Tuning a minibinder against a pyridoxamine 5'-phosphate oxidase family protein

A loop phenylalanine stands out at this site, an aromatic ring on a surface that also offers a tyrosine, an isoleucine and several basic side chains. The target is a pyridoxamine 5'-phosphate oxidase family protein (possibly one domain of it) from Eubacteriales Family XIII. Incertae Sedis, and the binder has 84 residues. All structures and binding effects here come from computation, not measurement.

Target: MKEIINFLEQNKFGNLATSADGQPYVRPFEYGFKTDDGVFFYTSDDKAVYSQLQSNPKASFCATDENLTYVQLTGDVKFTDDKKYKDMMIQNSRNASKIYQSADNPQFKVFYMPHGHAMMHKHEGGYVCDENF

Starting binder: SRNERALKAIIRTSKEMLRKIDPKEKAIIATIKDLLRRAKRNLKLVQELGGGEDDEGLSEEDRKAVKDFIKEATSFILRAMADQ

Predicted structure:
Amino acid sequence: MKEIINFLEQNKFGNLATSADGQPYVRPFEYGFKTDDGVFFYTSDDKAVYSQLQSNPKASFCATDENLTYVQLTGDVKFTDDKKYKDMMIQNSRNASKIYQSADNPQFKVFYMPHGHAMMHKHEGGYVCDENF
Amino acid sequence: SRNERALKAIIRTSKEMLRKIDPKEKAIIATIKDLLRRAKRNLKLVQELGGGEDDEGLSEEDRKAVKDFIKEATSFILRAMADQ
Repeated sequence: MKEIINFLEQNKFGNLATSADGQPYVRPFEYGFKTDDGVFFYTSDDKAVYSQLQSNPKASFCATDENLTYVQLTGDVKFTDDKKYKDMMIQNSRNASKIYQSADNPQFKVFYMPHGHAMMHKHEGGYVCDENF
Repeated sequence: SRNERALKAIIRTSKEMLRKIDPKEKAIIATIKDLLRRAKRNLKLVQELGGGEDDEGLSEEDRKAVKDFIKEATSFILRAMADQ
């Protein structure tokens, strides 16, 4: 798991998949940070991804680097209004800081995967790391 | 060059965002204006000193700085606009 998290910390930008009413959706997205409580992301309450996760709280995130290594995270999501995690997101994401300014922005929503499945695949050598968290 | 095309796209998209964005989004507007100014400065550098498809005329330090800016600007624009 440390190798997967180190990859995500250096390759934060990827894509998040959601689904609603049997229809998959995907968009550019950003890994935030990890704690013992799970893997954290952010959005706005006026985005389609927010509505989709409210109706079906399941997501998958994929990030790839220039070496064709990729990491995939899959799991159920929960939203949190806890100011601790909103403050951490402002500190860990320059984009969140620039868009929302602070944890006090009412549109700023943080969600996380408390548990899930993480996978890492490397082009060279075919290494696959497959872990639950 | 690759960087020149990316910087031109950032400039074009930033101008479009400024035309369409709700004027109440003051923080996002300020960020886009900063990105636009920096993109124009980087474009001038690349056009004057670049050379080749990968701007080999730039120092390694300058080439990295241009690429890092492109990543920063692109990620912000995509996150601010995504899923609209």

At the start, the binder's third helix lies across target F13, P28, F29, Y42, N95, K98 and I99. Its second helix touches I99 and Q101, and its tail reaches K47 and A48. Each design is compared with the working design, the best so far. Swapped residues are always the binder's.

The first swap, R79→M in the third helix, is predicted to boost binding. Arginine packs against target F13, F29 and Y42 and hydrogen bonds to Y42. Methionine gives up the hydrogen bonding but keeps the packing and adds E30. A flexible, uncharged chain probably suits these aromatic surroundings better than a charge that must shed water. This becomes the working design.

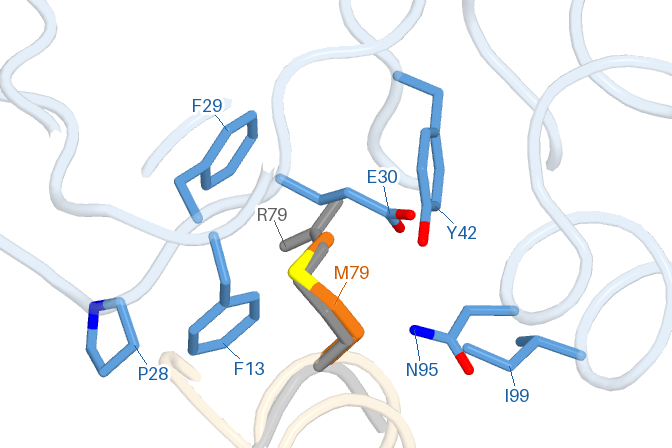
R79→M near target F13, F29, E30 and Y42, with the old side chain gray, the new one orange and target residues blue. The close-ups each come from a single predicted structure, whose polar contacts are dashed; the text counts only contacts that most of the models share.

With T13→V in the first helix, predicted affinity is about the same. Neither side chain makes steady contact with the target, and T13 stays.

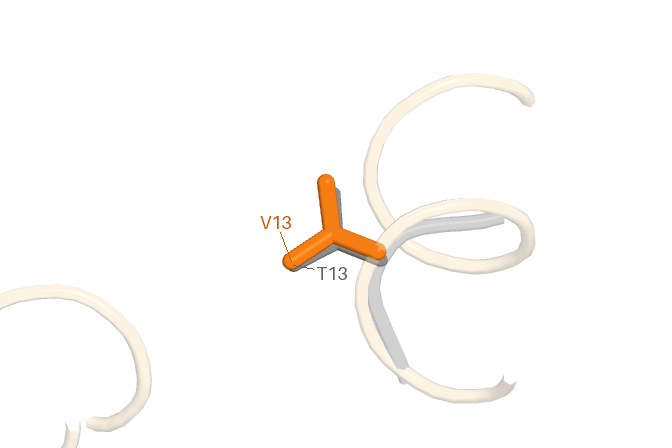
T13→V, with no target residue close enough to draw.

L49→F in the second helix also leaves predicted affinity essentially unchanged. The ring finds no lasting partner on the target, just like the leucine, and is not kept.

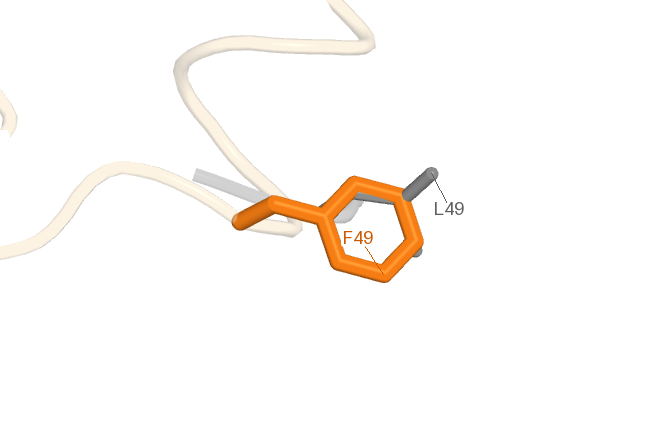
L49→F, with no target residue nearby.

Pairing L78→R in the third helix with Q84→N at the tail's end gives lower predicted affinity. Arginine still lies against target F13 and P28, but brings a charge to that nonpolar patch. Asparagine trades a glancing contact with K47 for a backbone hydrogen bond with target R27. Both are dropped.

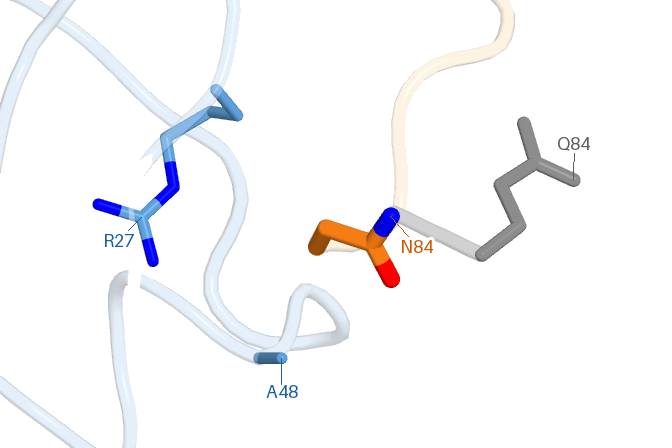
Q84→N near target R27 and A48, with the old binder laid onto the new pose.

L78→P is predicted to diminish binding. Proline also touches target F13 and P28, and binder S75 gains a backbone hydrogen bond with N95, but binder T31 loses its contact with K98. Proline is shorter than leucine and cannot donate a helical hydrogen bond, so it may distort the helix. Leucine stays.

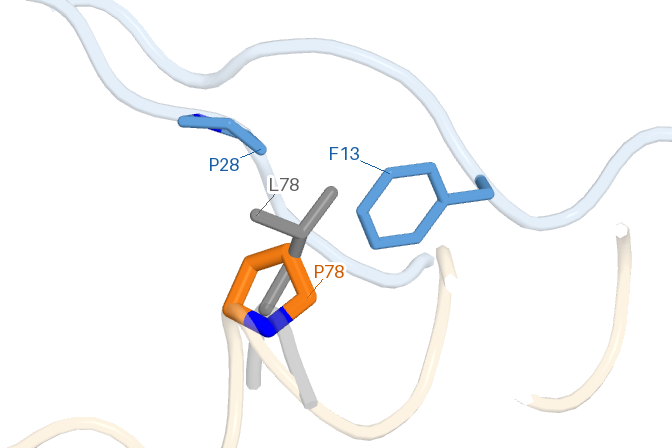
L78→P beside target F13 and P28.

Next come T31→D in the second helix and F76→Y in the third, and predicted affinity holds level. Aspartate rests against target K98 as threonine does, without forming a salt bridge. Tyrosine keeps the ring's packing on N95, K98 and I99, with no hydrogen bond from its hydroxyl. Binder Q84 picks up target F29, but neither swap is kept.

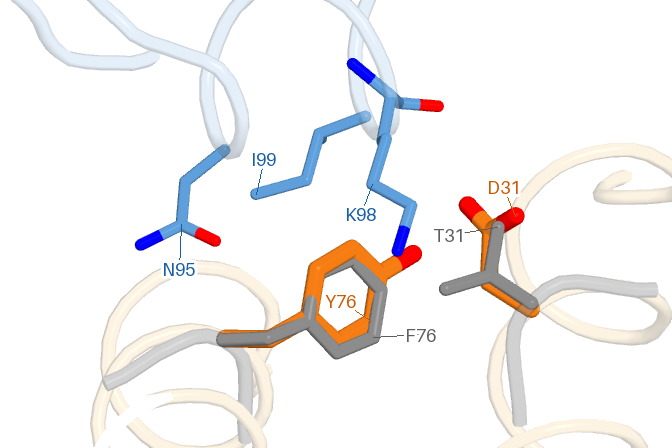
F76→Y and T31→D near target N95, K98 and I99.

For M79→K with the tail swap A82→Y, predicted affinity is far lower. The working design has methionine among the target's aromatics and a backbone hydrogen bond between A82 and target K47, while this one has no reliable pose. A charge at 79 or crowding at 82 could be responsible, and both are discarded.

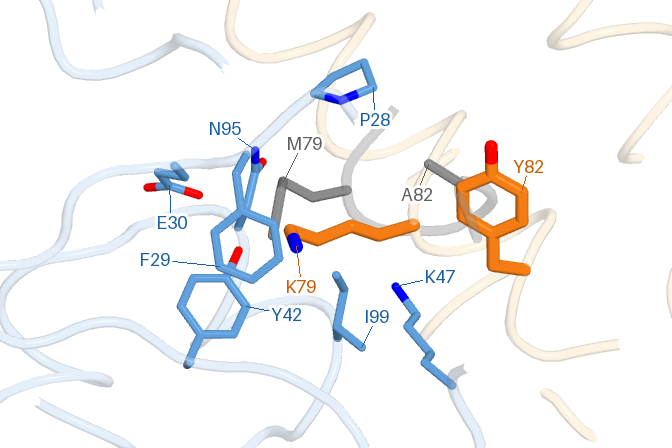
M79→K and A82→Y near target F29, Y42 and K47.

Q84→N alone makes no real difference to predicted affinity. Glutamine grazes target K47, and asparagine only grazes R27, K47 and A48. Q84 stays, and the result points to L78→R as the likely cause of the earlier pair's loss.

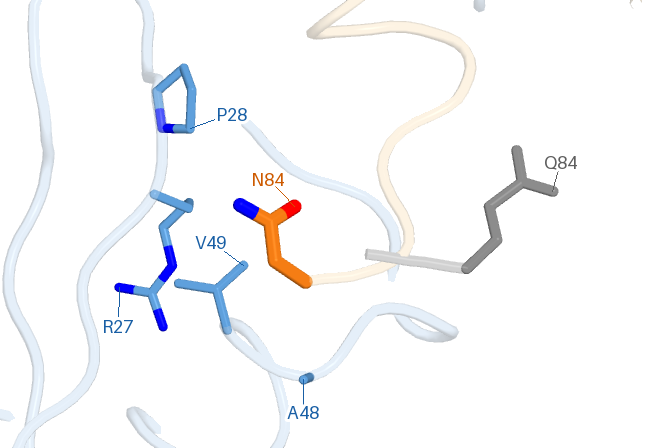
Q84→N near target R27, A48 and V49, with the old binder laid onto the new pose.

Predicted affinity is similar after E25→K, in the loop before the second helix. Glutamate has no steady partner, and lysine merely brushes target D46, apparently too loosely for the opposite charges to help. It is not adopted.

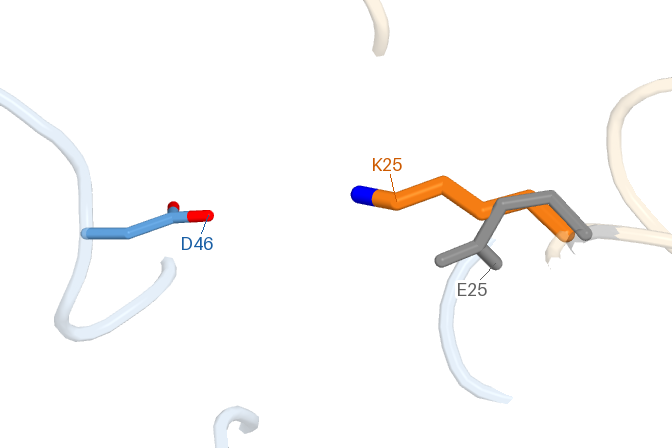
E25→K near target D46.

Together, L35→Y in the second helix and A80→V in the third are predicted to boost binding. Leucine has no steady target contact, whereas tyrosine reaches far enough to hydrogen bond to K98. Valine keeps alanine's contact with target I99, offering more nonpolar surface, and gains a backbone hydrogen bond with K47. Binder A82 also settles against target R27. The credit cannot be divided, and both swaps enter the working design.

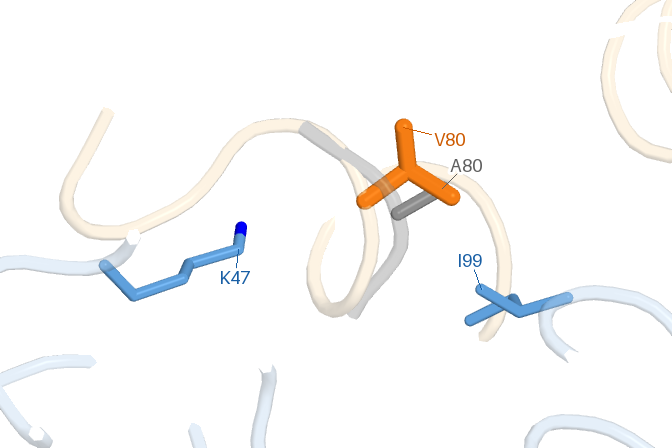
A80→V near target K47 and I99.

E60→P, early in the third helix, leaves predicted affinity about where it is. Neither residue engages the target, and helices often tolerate proline near their start. E60 stays.

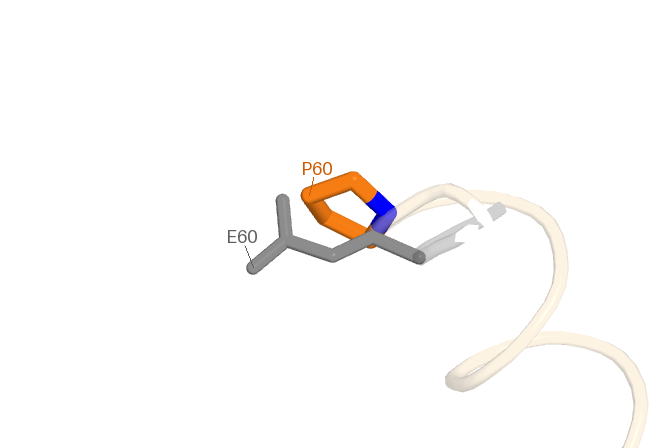
E60→P, with no target residue in range.

Predicted affinity is lower for M79→Y combined with the tail swap D83→E. Tyrosine hydrogen bonds to target Y100 and packs on Y42, K47 and I99, but abandons F13, F29 and E30. By now D83 forms a salt bridge with target R27 and hydrogen bonds to the backbone of A48 and V49. Glutamate retains those, yet loses packing on V49 and a backbone-to-backbone bond with A48. Binder V80 also loses its bond with K47. The larger side chains seem to fit less well, and neither is kept.

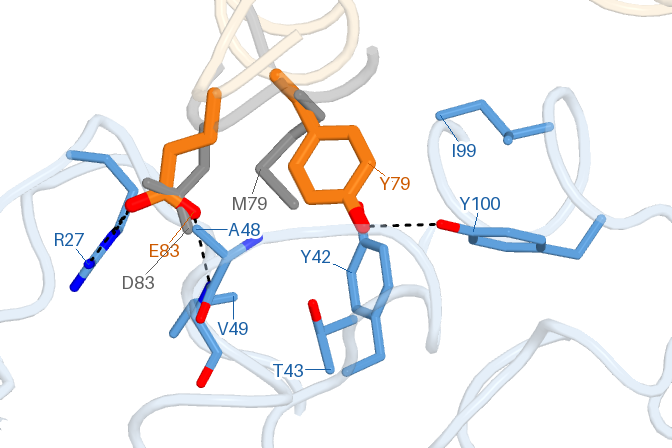
M79→Y and D83→E near target R27, Y42, A48 and Y100.

E25→K with M81→S, at the end of the third helix, has little effect on predicted affinity. Before and after, position 25 only skims target Q107 and position 81 only skims K47. Binder A82 slips off target R27, and the working design stands.

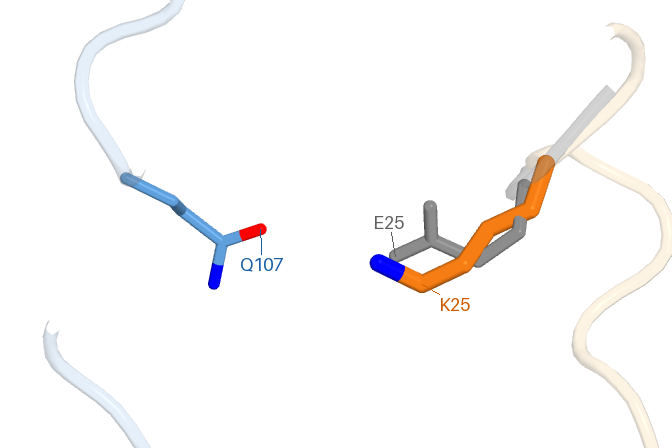
E25→K near target Q107.

The double swap M79→A and D83→A is predicted to diminish binding sharply. Alanine at 79 touches target N95 but no longer the aromatics. At 83, the salt bridge and hydrogen bonds give way to a faint contact with target R27, which binder A82 also leaves. Stripping both side chains plausibly explains the drop, though their shares are unknown. Both are restored.

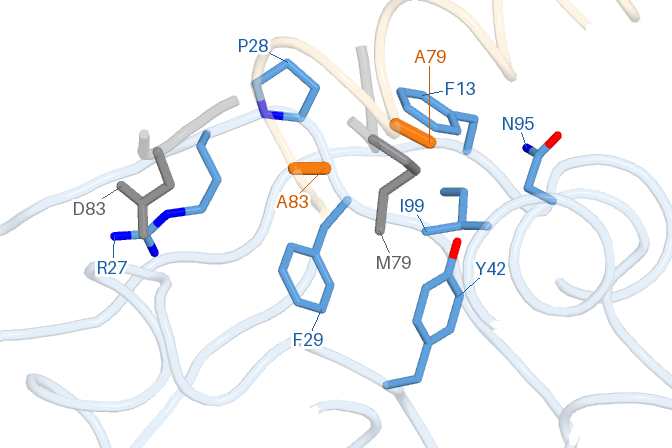
M79→A and D83→A near target F13, R27, F29 and Y42.

Combining A27→L in the second helix with L78→K makes predicted affinity much lower. In the working design, A27 packs against target Q101 and L78 against F13 and P28, but this design has no trustworthy pose. Trouble with lysine would fit the arginine result, though the bulkier residue at 27 may also contribute. Neither carries forward.

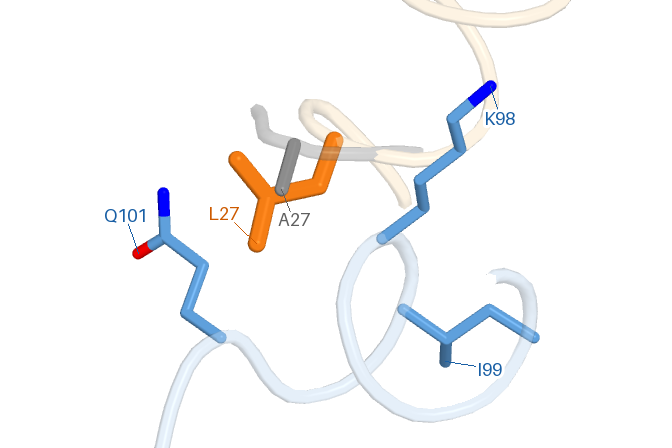
A27→L near target K98, I99 and Q101.

With E72→A in the third helix, predicted affinity barely moves. The salt bridge to target K98 is replaced by a slight touch on N95, and binder Y35 loses its hydrogen bond to K98 too. These polar links may be worth little, perhaps because water competes for them. E72 remains.

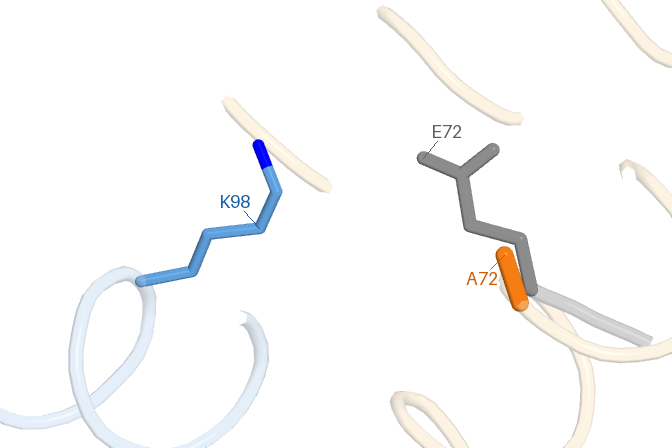
E72→A near target K98.

E25→K with A82→S gives comparable predicted affinity. Lysine turns a glancing contact with target Q107 into a hydrogen bond. Serine keeps the backbone bond with K47 but loses alanine's packing on target R27. The pair is not adopted.

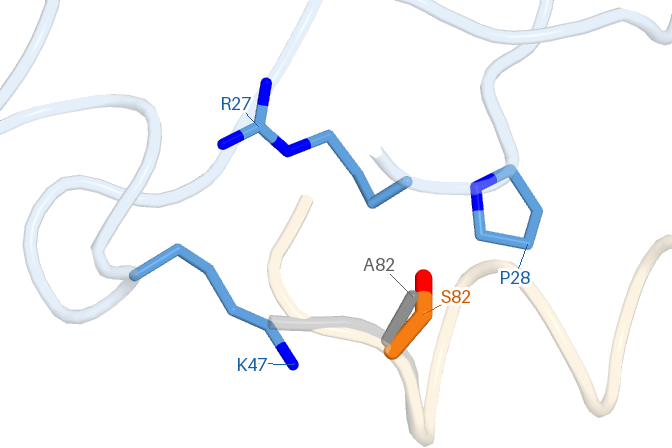
A82→S near target R27, P28 and K47.

M79→Q with A82→D is predicted to diminish binding. Glutamine hydrogen bonds to target Y42 and packs on Y42 and I99, but leaves F13, F29 and E30. Aspartate keeps the backbone bond with K47 and loses target R27. Binder F76, L78 and V80 lose contacts with N95, F13 and K47 respectively. Binder K71 meets F13 and K67 pairs with target E66, but binder R38 comes close to the like-charged K98. The pose appears to shift, and both swaps are dropped.

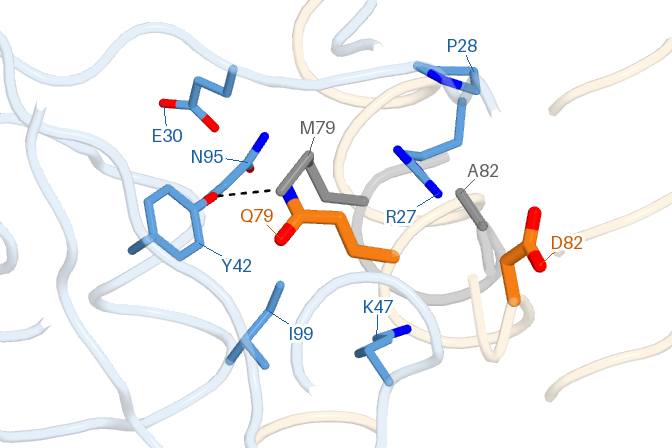
M79→Q and A82→D near target R27, E30, Y42 and K47.

The best design overall carries L35→Y, R79→M and A80→V. Its predicted affinity is far higher than the starting binder's, and its interface is modelled with confidence.

Final binder: SRNERALKAIIRTSKEMLRKIDPKEKAIIATIKDYLRRAKRNLKLVQELGGGEDDEGLSEEDRKAVKDFIKEATSFILMVMADQ

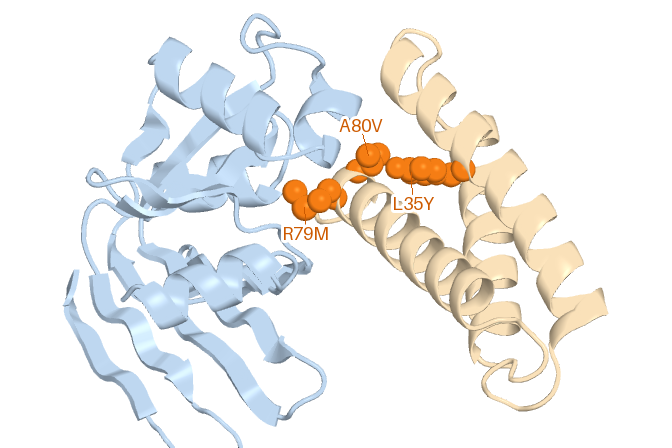
The final complex, with the target pale blue, the binder pale orange and the side chains that differ from the start as orange spheres.

The predictions favor nonpolar cover for the target's aromatic patch, with flexible methionine at binder position 79 against F13, F29 and Y42, and leucine at 78 against F13 and P28. Around target I99, the best design uses I28, an aromatic ring at 76 and valine at 80, whose benefit is seen only together with Y35. In the tail, the predictions favor a small residue at 82, allowing backbone bonding with target K47, and aspartate at 83 to engage R27 and the backbone of A48 and V49.

The swaps to avoid are positive charge or proline at 78, a return to arginine at 79, and probably other polar or short replacements there, although those appear only in paired swaps. Bulk at 27 or 82 is suspect on similarly shared evidence. The polar links to target K98 look dispensable, and the swaps tried at binder positions 13, 25, 49, 60, 81 and 84 offer no predicted gain.